# Editing a nanobody against a Bacillota reverse transcriptase domain-containing protein

The target is a reverse transcriptase domain-containing protein from Bacillota, possibly one domain of it: MKWEEVRRIYPDRFVKIQILKAHIEDNVRYIDDLAVVKAFDDEREATRELVRTKDDELVYHTGKEKLEVQIKQIFGFRGAI

The starting nanobody, numbered sequentially along its chain, is: EVQLVESGGGVVQPGGSLRLSCAASGSISDIIQMAWYRQAPGKQRELVALISIVDLTQSADSVKGRFTISRVNAKDTVYLQMNSLRPEDTALYYCYMRDFAEPPAARYWGQGTLVTVSS

The predicted pose of the binder on its target:
Amino acid sequence: MKWEEVRRIYPDRFVKIQILKAHIEDNVRYIDDLAVVKAFDDEREATRELVRTKDDELVYHTGKEKLEVQIKQIFGFRGAI
Amino acid sequence: EVQLVESGGGVVQPGGSLRLSCAASGSISDIIQMAWYRQAPGKQRELVALISIVDLTQSADSVKGRFTISRVNAKDTVYLQMNSLRPEDTALYYCYMRDFAEPPAARYWGQGTLVTVSS
């Protein structure tokens, strides 16, 4: 699914999503494909799920227009190569 | 190479307060979760508090009402305000950050900062 489709199906909700495909362009991670694992009506329920998220899962809010993860470079240097 | 740098640990009397801070350096994507863990001698490392990229927070039952996690949106910095400290809060406190650089998500740990609560 695309993020805009998730926003139409689950307007103004916390959702737990699984990232299926992503790519990096110009230091931004774009989410190309995702699945909705769970949608929450209640903030407390979403909060309880935070510690149970797997490495490919994210709790996010569909009020956010974009699902982008910006790759930041904080003072530059990781080694010569 | 991402480095997490903790500060704010120390020795404090029961009922006292400390503020822990942790900053990330190096090349990192947006942090999606930040947390504090602690480990007391002879015990397993445990989650103290967690904050998500959407500012949902969770705290261990043992610290609810006493500890508050927060973050600064413009920085990869997380704080732990620790109030009403008790001797059982004595532990090495670790900063944890999870980014979403690539599946599986990268996880970063600090070296730890020691908190000692004694009279």

Every binding outcome here is computed from predicted structures, so neither the structures nor the outcomes are measurements.

## CDR1, CDR2 and the target's F14 patch

The variant with G26S, S29D and L56F has lower predicted affinity than the starting design, which remains the template (the best design so far). In the template, binder G26 forms a backbone hydrogen bond with target I74, binder S29 rests against target I71, and binder L56 sits among target F14, E43, A46 and L50.

The variant cannot be placed reliably on the target. Phenylalanine may crowd the leucine's site, or the CDR1 edits may bend the loop and put charge against a nonpolar surface.

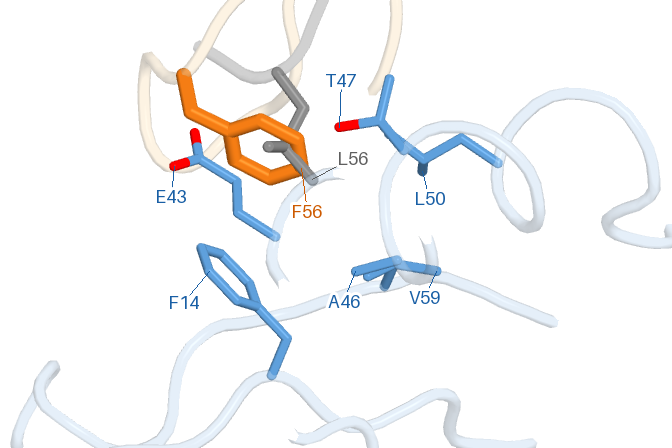
L56F beside target F14, E43, A46 and L50, with the old side chain gray, the new one orange and target residues blue. In every panel, a dashed line is a polar contact in that particular model; the text goes by what most predictions agree on, which may be fewer bonds.

Under V54I and A105S, predicted binding is improved, and this variant becomes the template. Binder I54 keeps the valine's contacts with target F14 and Y60 and also reaches target K64. Binder S105 lies against target D55, as the alanine does. The extra reach of isoleucine is a plausible explanation, but the two edits are not separated here.

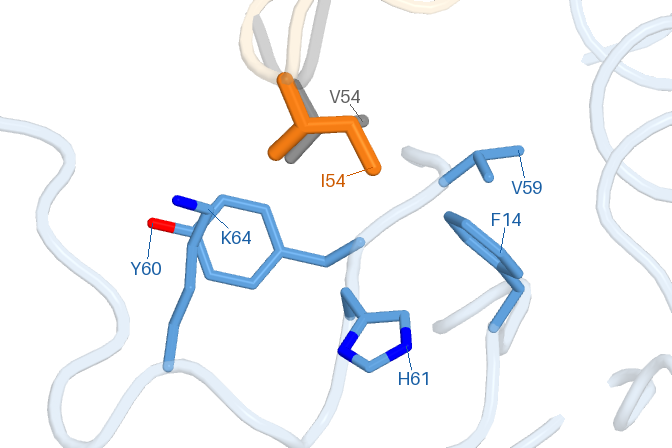
V54I with target F14, Y60 and K64.

## CDR3 and the target's D55 loop

With S29V, D99Y and E102Y, the binder is expected to bind about as tightly, so the template stays. Binder V29 still touches target I71 but loses the serine's contact with target K72, including a hydrogen bond. Binder position 99 has no consistent partner before or after, while Y102 settles against target K21 and A22. Nearby contacts shift too, and the gains and losses may simply cancel.

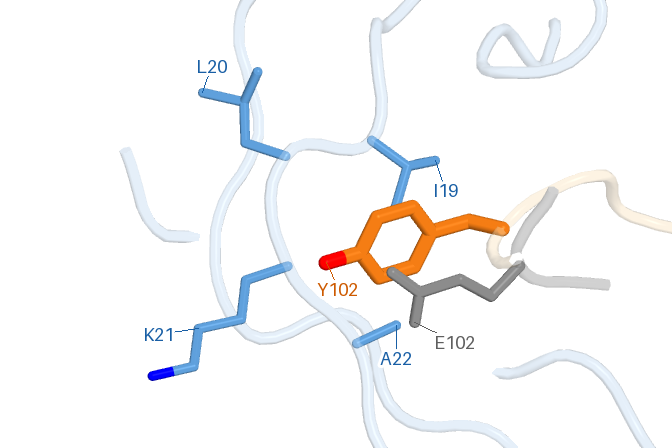
E102Y with target I19, L20, K21 and A22.

Carrying E102G and P103T, the binder is predicted to be much like the template, and the pair is not kept. Binder position 102 only grazes the target either way, and T103 takes over the proline's contact with target D56. Binder D30 and D76 gain salt bridges to target K72, with no evident net benefit.

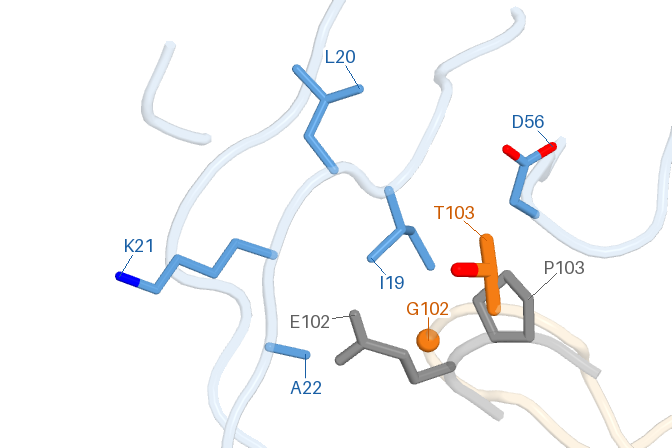
E102G and P103T with target K21, A22 and D56.

Predicted affinity falls for the variant with F100L and E102G, leaving the template unchanged. Binder F100 normally lies against target I19, R29, L58 and V69, and the variant has no dependable docked position. Since E102G is tolerated in the previous variant, losing the aromatic ring from this largely nonpolar patch is the likelier cause.

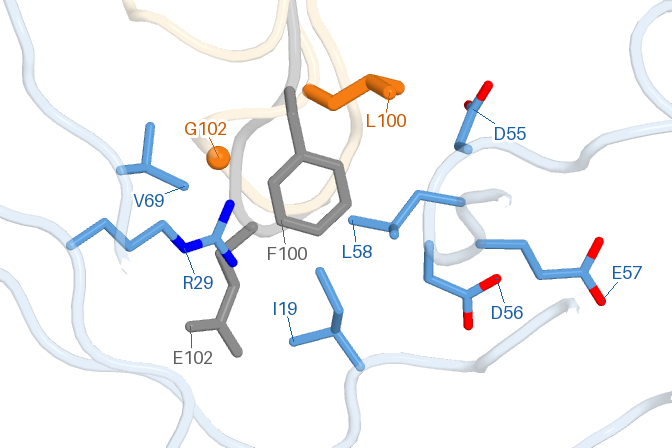
F100L and E102G with target I19, R29, L58 and V69.

Under T57E and R98L, modelled binding is severely impaired, and both edits are discarded. In the template, binder T57 only skims target T47. Binder R98, however, hydrogen-bonds to target T53 and the backbone of target K54 and D55. Leucine's side chain cannot make those bonds, which may be why no convincing complex emerges, although the added glutamate could contribute.

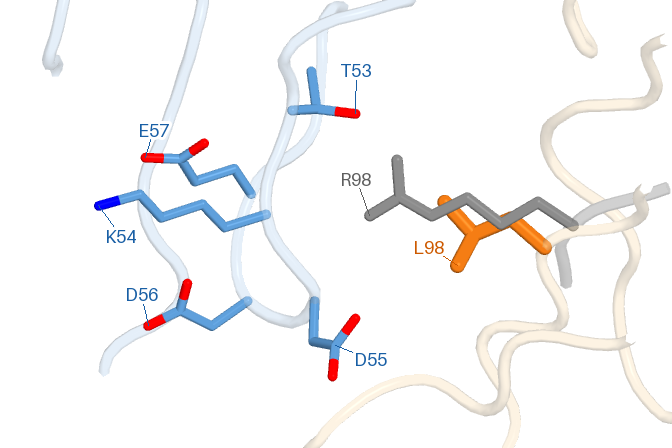
R98L with the target stretch from T53 to E57.

## CDR2 and CDR3, from the target's helix to Y60

With I54V and E102G, the binder is expected to bind about as tightly as the template, which keeps I54. Returning to valine preserves contact with target F14 and Y60 and gives up target K64. This weakens the case that reaching K64 explains the earlier gain: A105S may matter there, or E102G may offset a loss here.

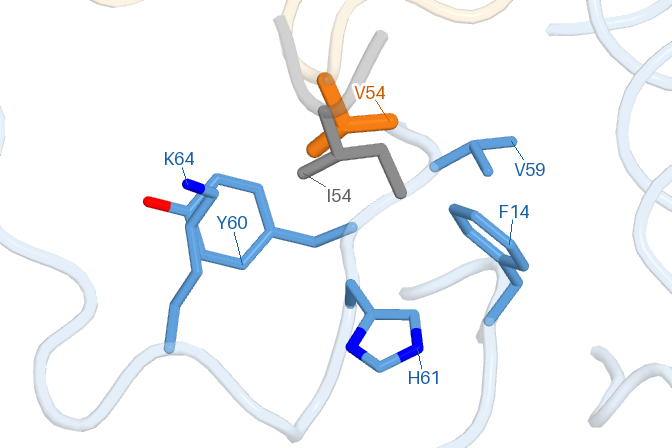
I54V with target F14, Y60 and K64.

Carrying D30F, R98G and P103R, the design is predicted to be a far weaker binder and is set aside. In the template, binder D30 forms a salt bridge with target R29, binder R98 bonds to the target's T53 to D55 loop, and binder P103 touches target D56. The variant's placement is uncertain. Removing two polar anchors while loosening CDR3 could explain the drop, but no single edit can be blamed.

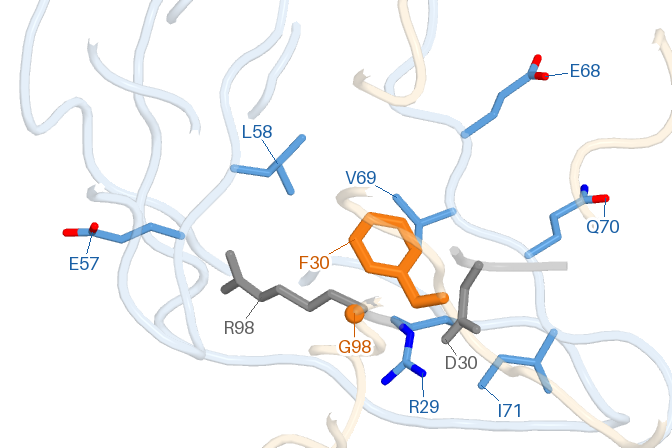
D30F and R98G, laid onto the template's pose, with target R29, E57, L58 and Q70.

The variant with Q58I and E102G gains predicted affinity and becomes the template. Binder Q58 only brushes the target helix around T47 to V51, whereas I58 sits firmly against target T47 and L50. Binder G102 stays marginal, near target R29. Because E102G brings no clear gain in its other pairings, better nonpolar packing on the helix is the likelier reason.

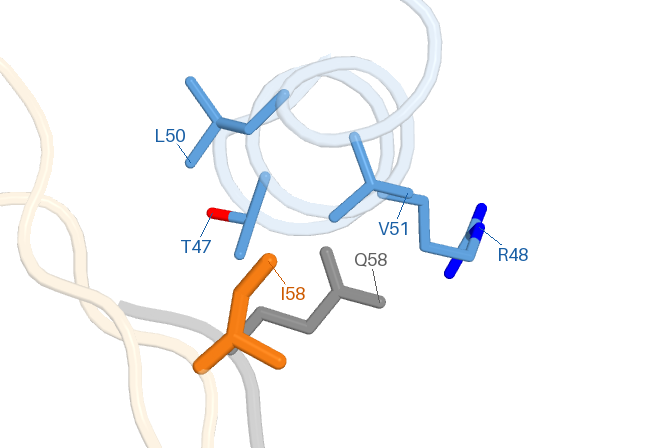
Q58I with target T47, R48, L50 and V51.

Under F100L alone, predicted binding is greatly impaired, so the template keeps F100. Here the ring presses against target L58, while leucine makes only glancing contact with target I19, E57 and L58. Binder R98 also loses a hydrogen bond to target T53, suggesting that the ring both covers the patch and helps position CDR3.

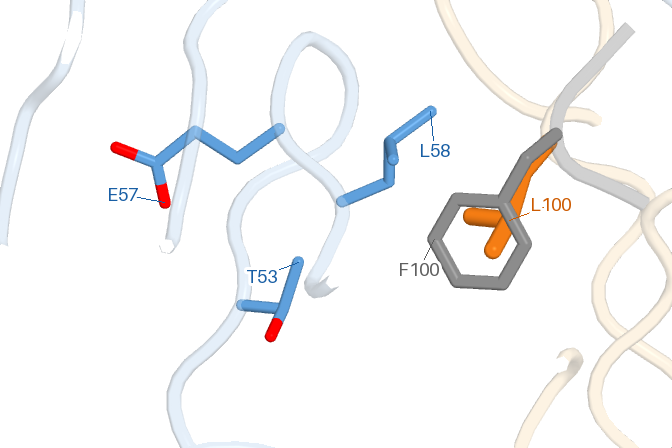
F100L with target T53, E57 and L58.

With T57S, the binder is expected to hold on about as tightly, and the edit is not adopted. Threonine skims target T47, and serine just reaches target T47 and L50. Other contacts come and go, but the missing methyl group seems to matter little at this edge.

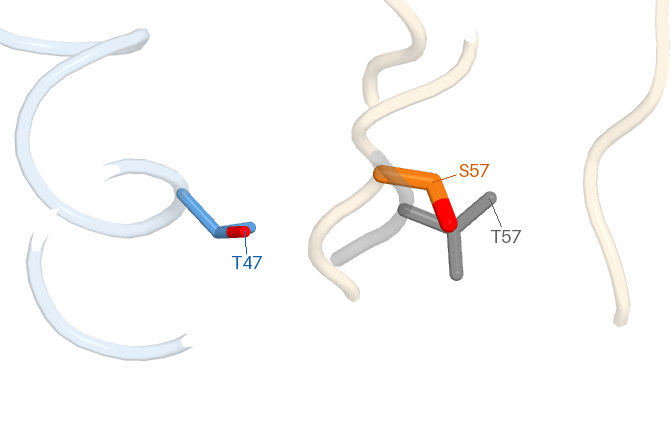
T57S beside target T47.

Carrying S52M and R98Q, the nanobody is modelled as a much weaker binder, and the template stands. Binder S52 lies against target L50, while binder R98 bonds to target T53 and K54 and forms a salt bridge with target D55. The variant finds no reliable binding position. Glutamine can donate hydrogen bonds but lacks arginine's reach and charge, and methionine may be too bulky for the serine's place.

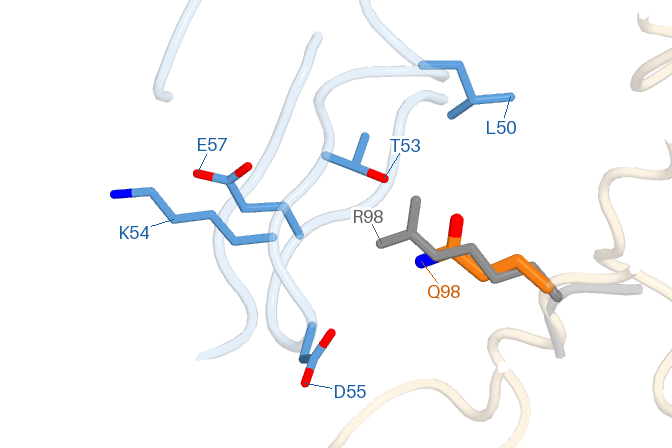
R98Q with target T53, K54, D55 and E57.

## The CDR3 turn and the target's strands

The P104G variant's predicted affinity increases, making it the template. Binder P104 touches target D55, whereas glycine has no lasting contact of its own. Elsewhere, binder Q33 gains a hydrogen bond to the backbone of target L50, and binder D76 gains a salt bridge to target K72. Binder R98 trades a backbone partner, target T53 for E57, while binder I31 and I53 lose some packing. A more flexible CDR3 may let its neighbours settle more favorably.

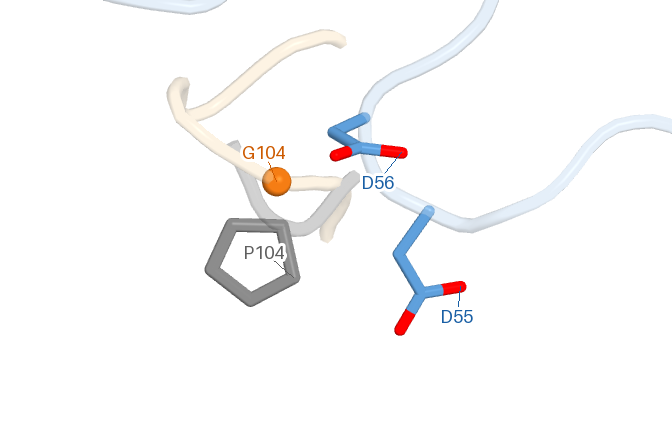
P104G with target D55 and D56.

Under I28S, L56V and R98K, computed binding is sharply impaired, and none is carried forward. In the template, binder I28 touches target I74, binder L56 fills the site beside target F14, and binder R98 bonds to target T53, K54 and E57. No trustworthy complex is predicted for the variant. Serine and valine offer less nonpolar surface, and lysine keeps arginine's charge without its spread of hydrogen-bond donors. Any of these could contribute.

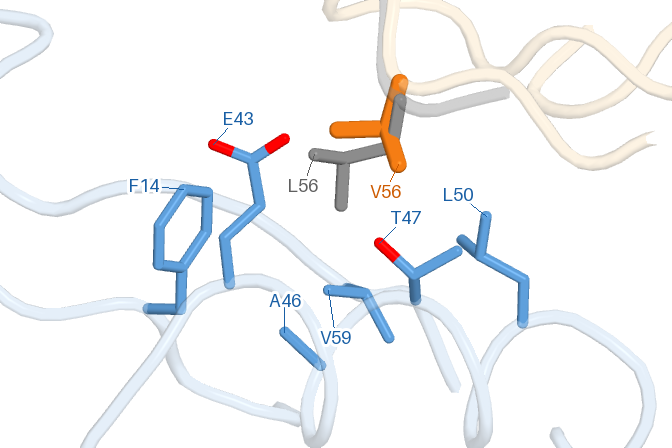
L56V, laid onto the template's pose, with target F14, E43, A46 and L50.

With I28T, I32D and I53F, the binder is expected to bind more tightly, and all three enter the template. Binder F53 spans target L58 and Y60, where isoleucine reaches only Y60. Binder D32 sits more firmly against target L58 than I32 does. Binder T28 touches target K72 but gives up the backbone bond to it and the contact with target I74.

Binder Q33 and R107 also gain hydrogen bonds to target T53, while binder D30 lets go of target Q70. The broader aromatic surface is a reasonable explanation, though the credit belongs to the set.

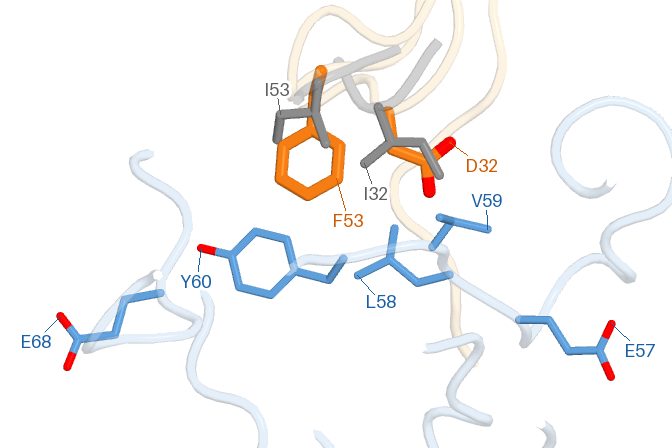
I53F and I32D with target E57, L58 and Y60.

Carrying F100L on this template, the nanobody is predicted to be a far weaker binder, so F100 stays. The ring contacts target R29, L58 and V69. Leucine contacts target I19 and L58 and makes a backbone hydrogen bond to target R29, but binder A101 loses its packing against target D56, E57 and L58. Again, the damage appears to spread along CDR3.

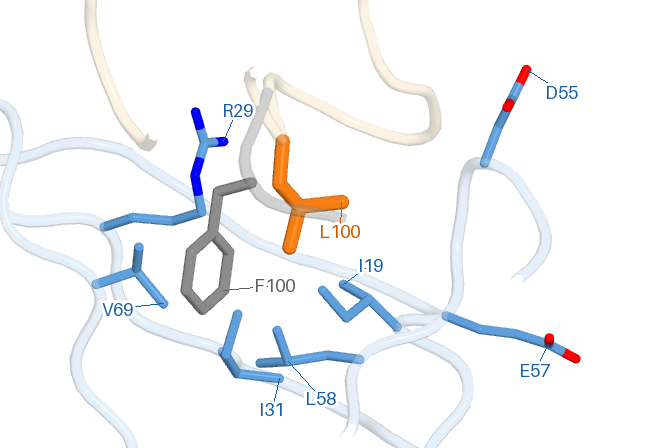
F100L with target I19, R29, L58 and V69.

## The whole interface

The best design carries I28T, I32D, I53F, V54I, Q58I, E102G, P104G and A105S. Its interface is confidently modelled, and it is predicted to bind far better than the start.

Its sequence is: EVQLVESGGGVVQPGGSLRLSCAASGSTSDIDQMAWYRQAPGKQRELVALISFIDLTISADSVKGRFTISRVNAKDTVYLQMNSLRPEDTALYYCYMRDFAGPGSARYWGQGTLVTVSS

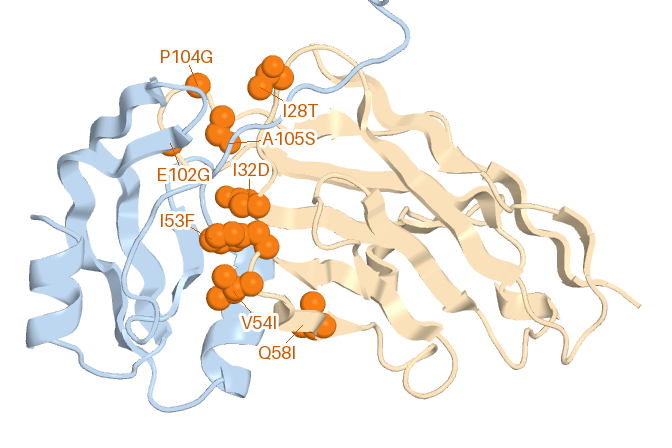
The final complex, with the target pale blue, the binder pale orange and side chains that differ from the start as orange spheres.

The predictions favor two anchors in CDR3. One is phenylalanine at binder position 100, against target R29, L58 and V69, where leucine alone is very costly. The other is arginine at binder position 98, bonding to target T53 and the nearby backbone. Every variant lacking it fares far worse, even with lysine, although each also has other edits.

In CDR2, they favor nonpolar cover: binder F53 and I54 around target Y60, binder L56 between target F14 and the helix, and binder I58 on that helix. Variants with a larger or smaller residue at binder position 56, or a bulky one at 52, do poorly. All this CDR2 evidence comes from combined edits.

Around that core, the best model pairs binder D30 with target R29, binder D76 with target K72, and binder R107 with target D55, while binder Q33 bonds to target L50 and T53. Glycine is favored over proline at binder position 104, the one gain traced to a single edit. Binder positions 99 and 102 look tolerant, as does serine at 57. Above all, the predictions argue against giving up the binder's F100 ring or R98 hydrogen bonds.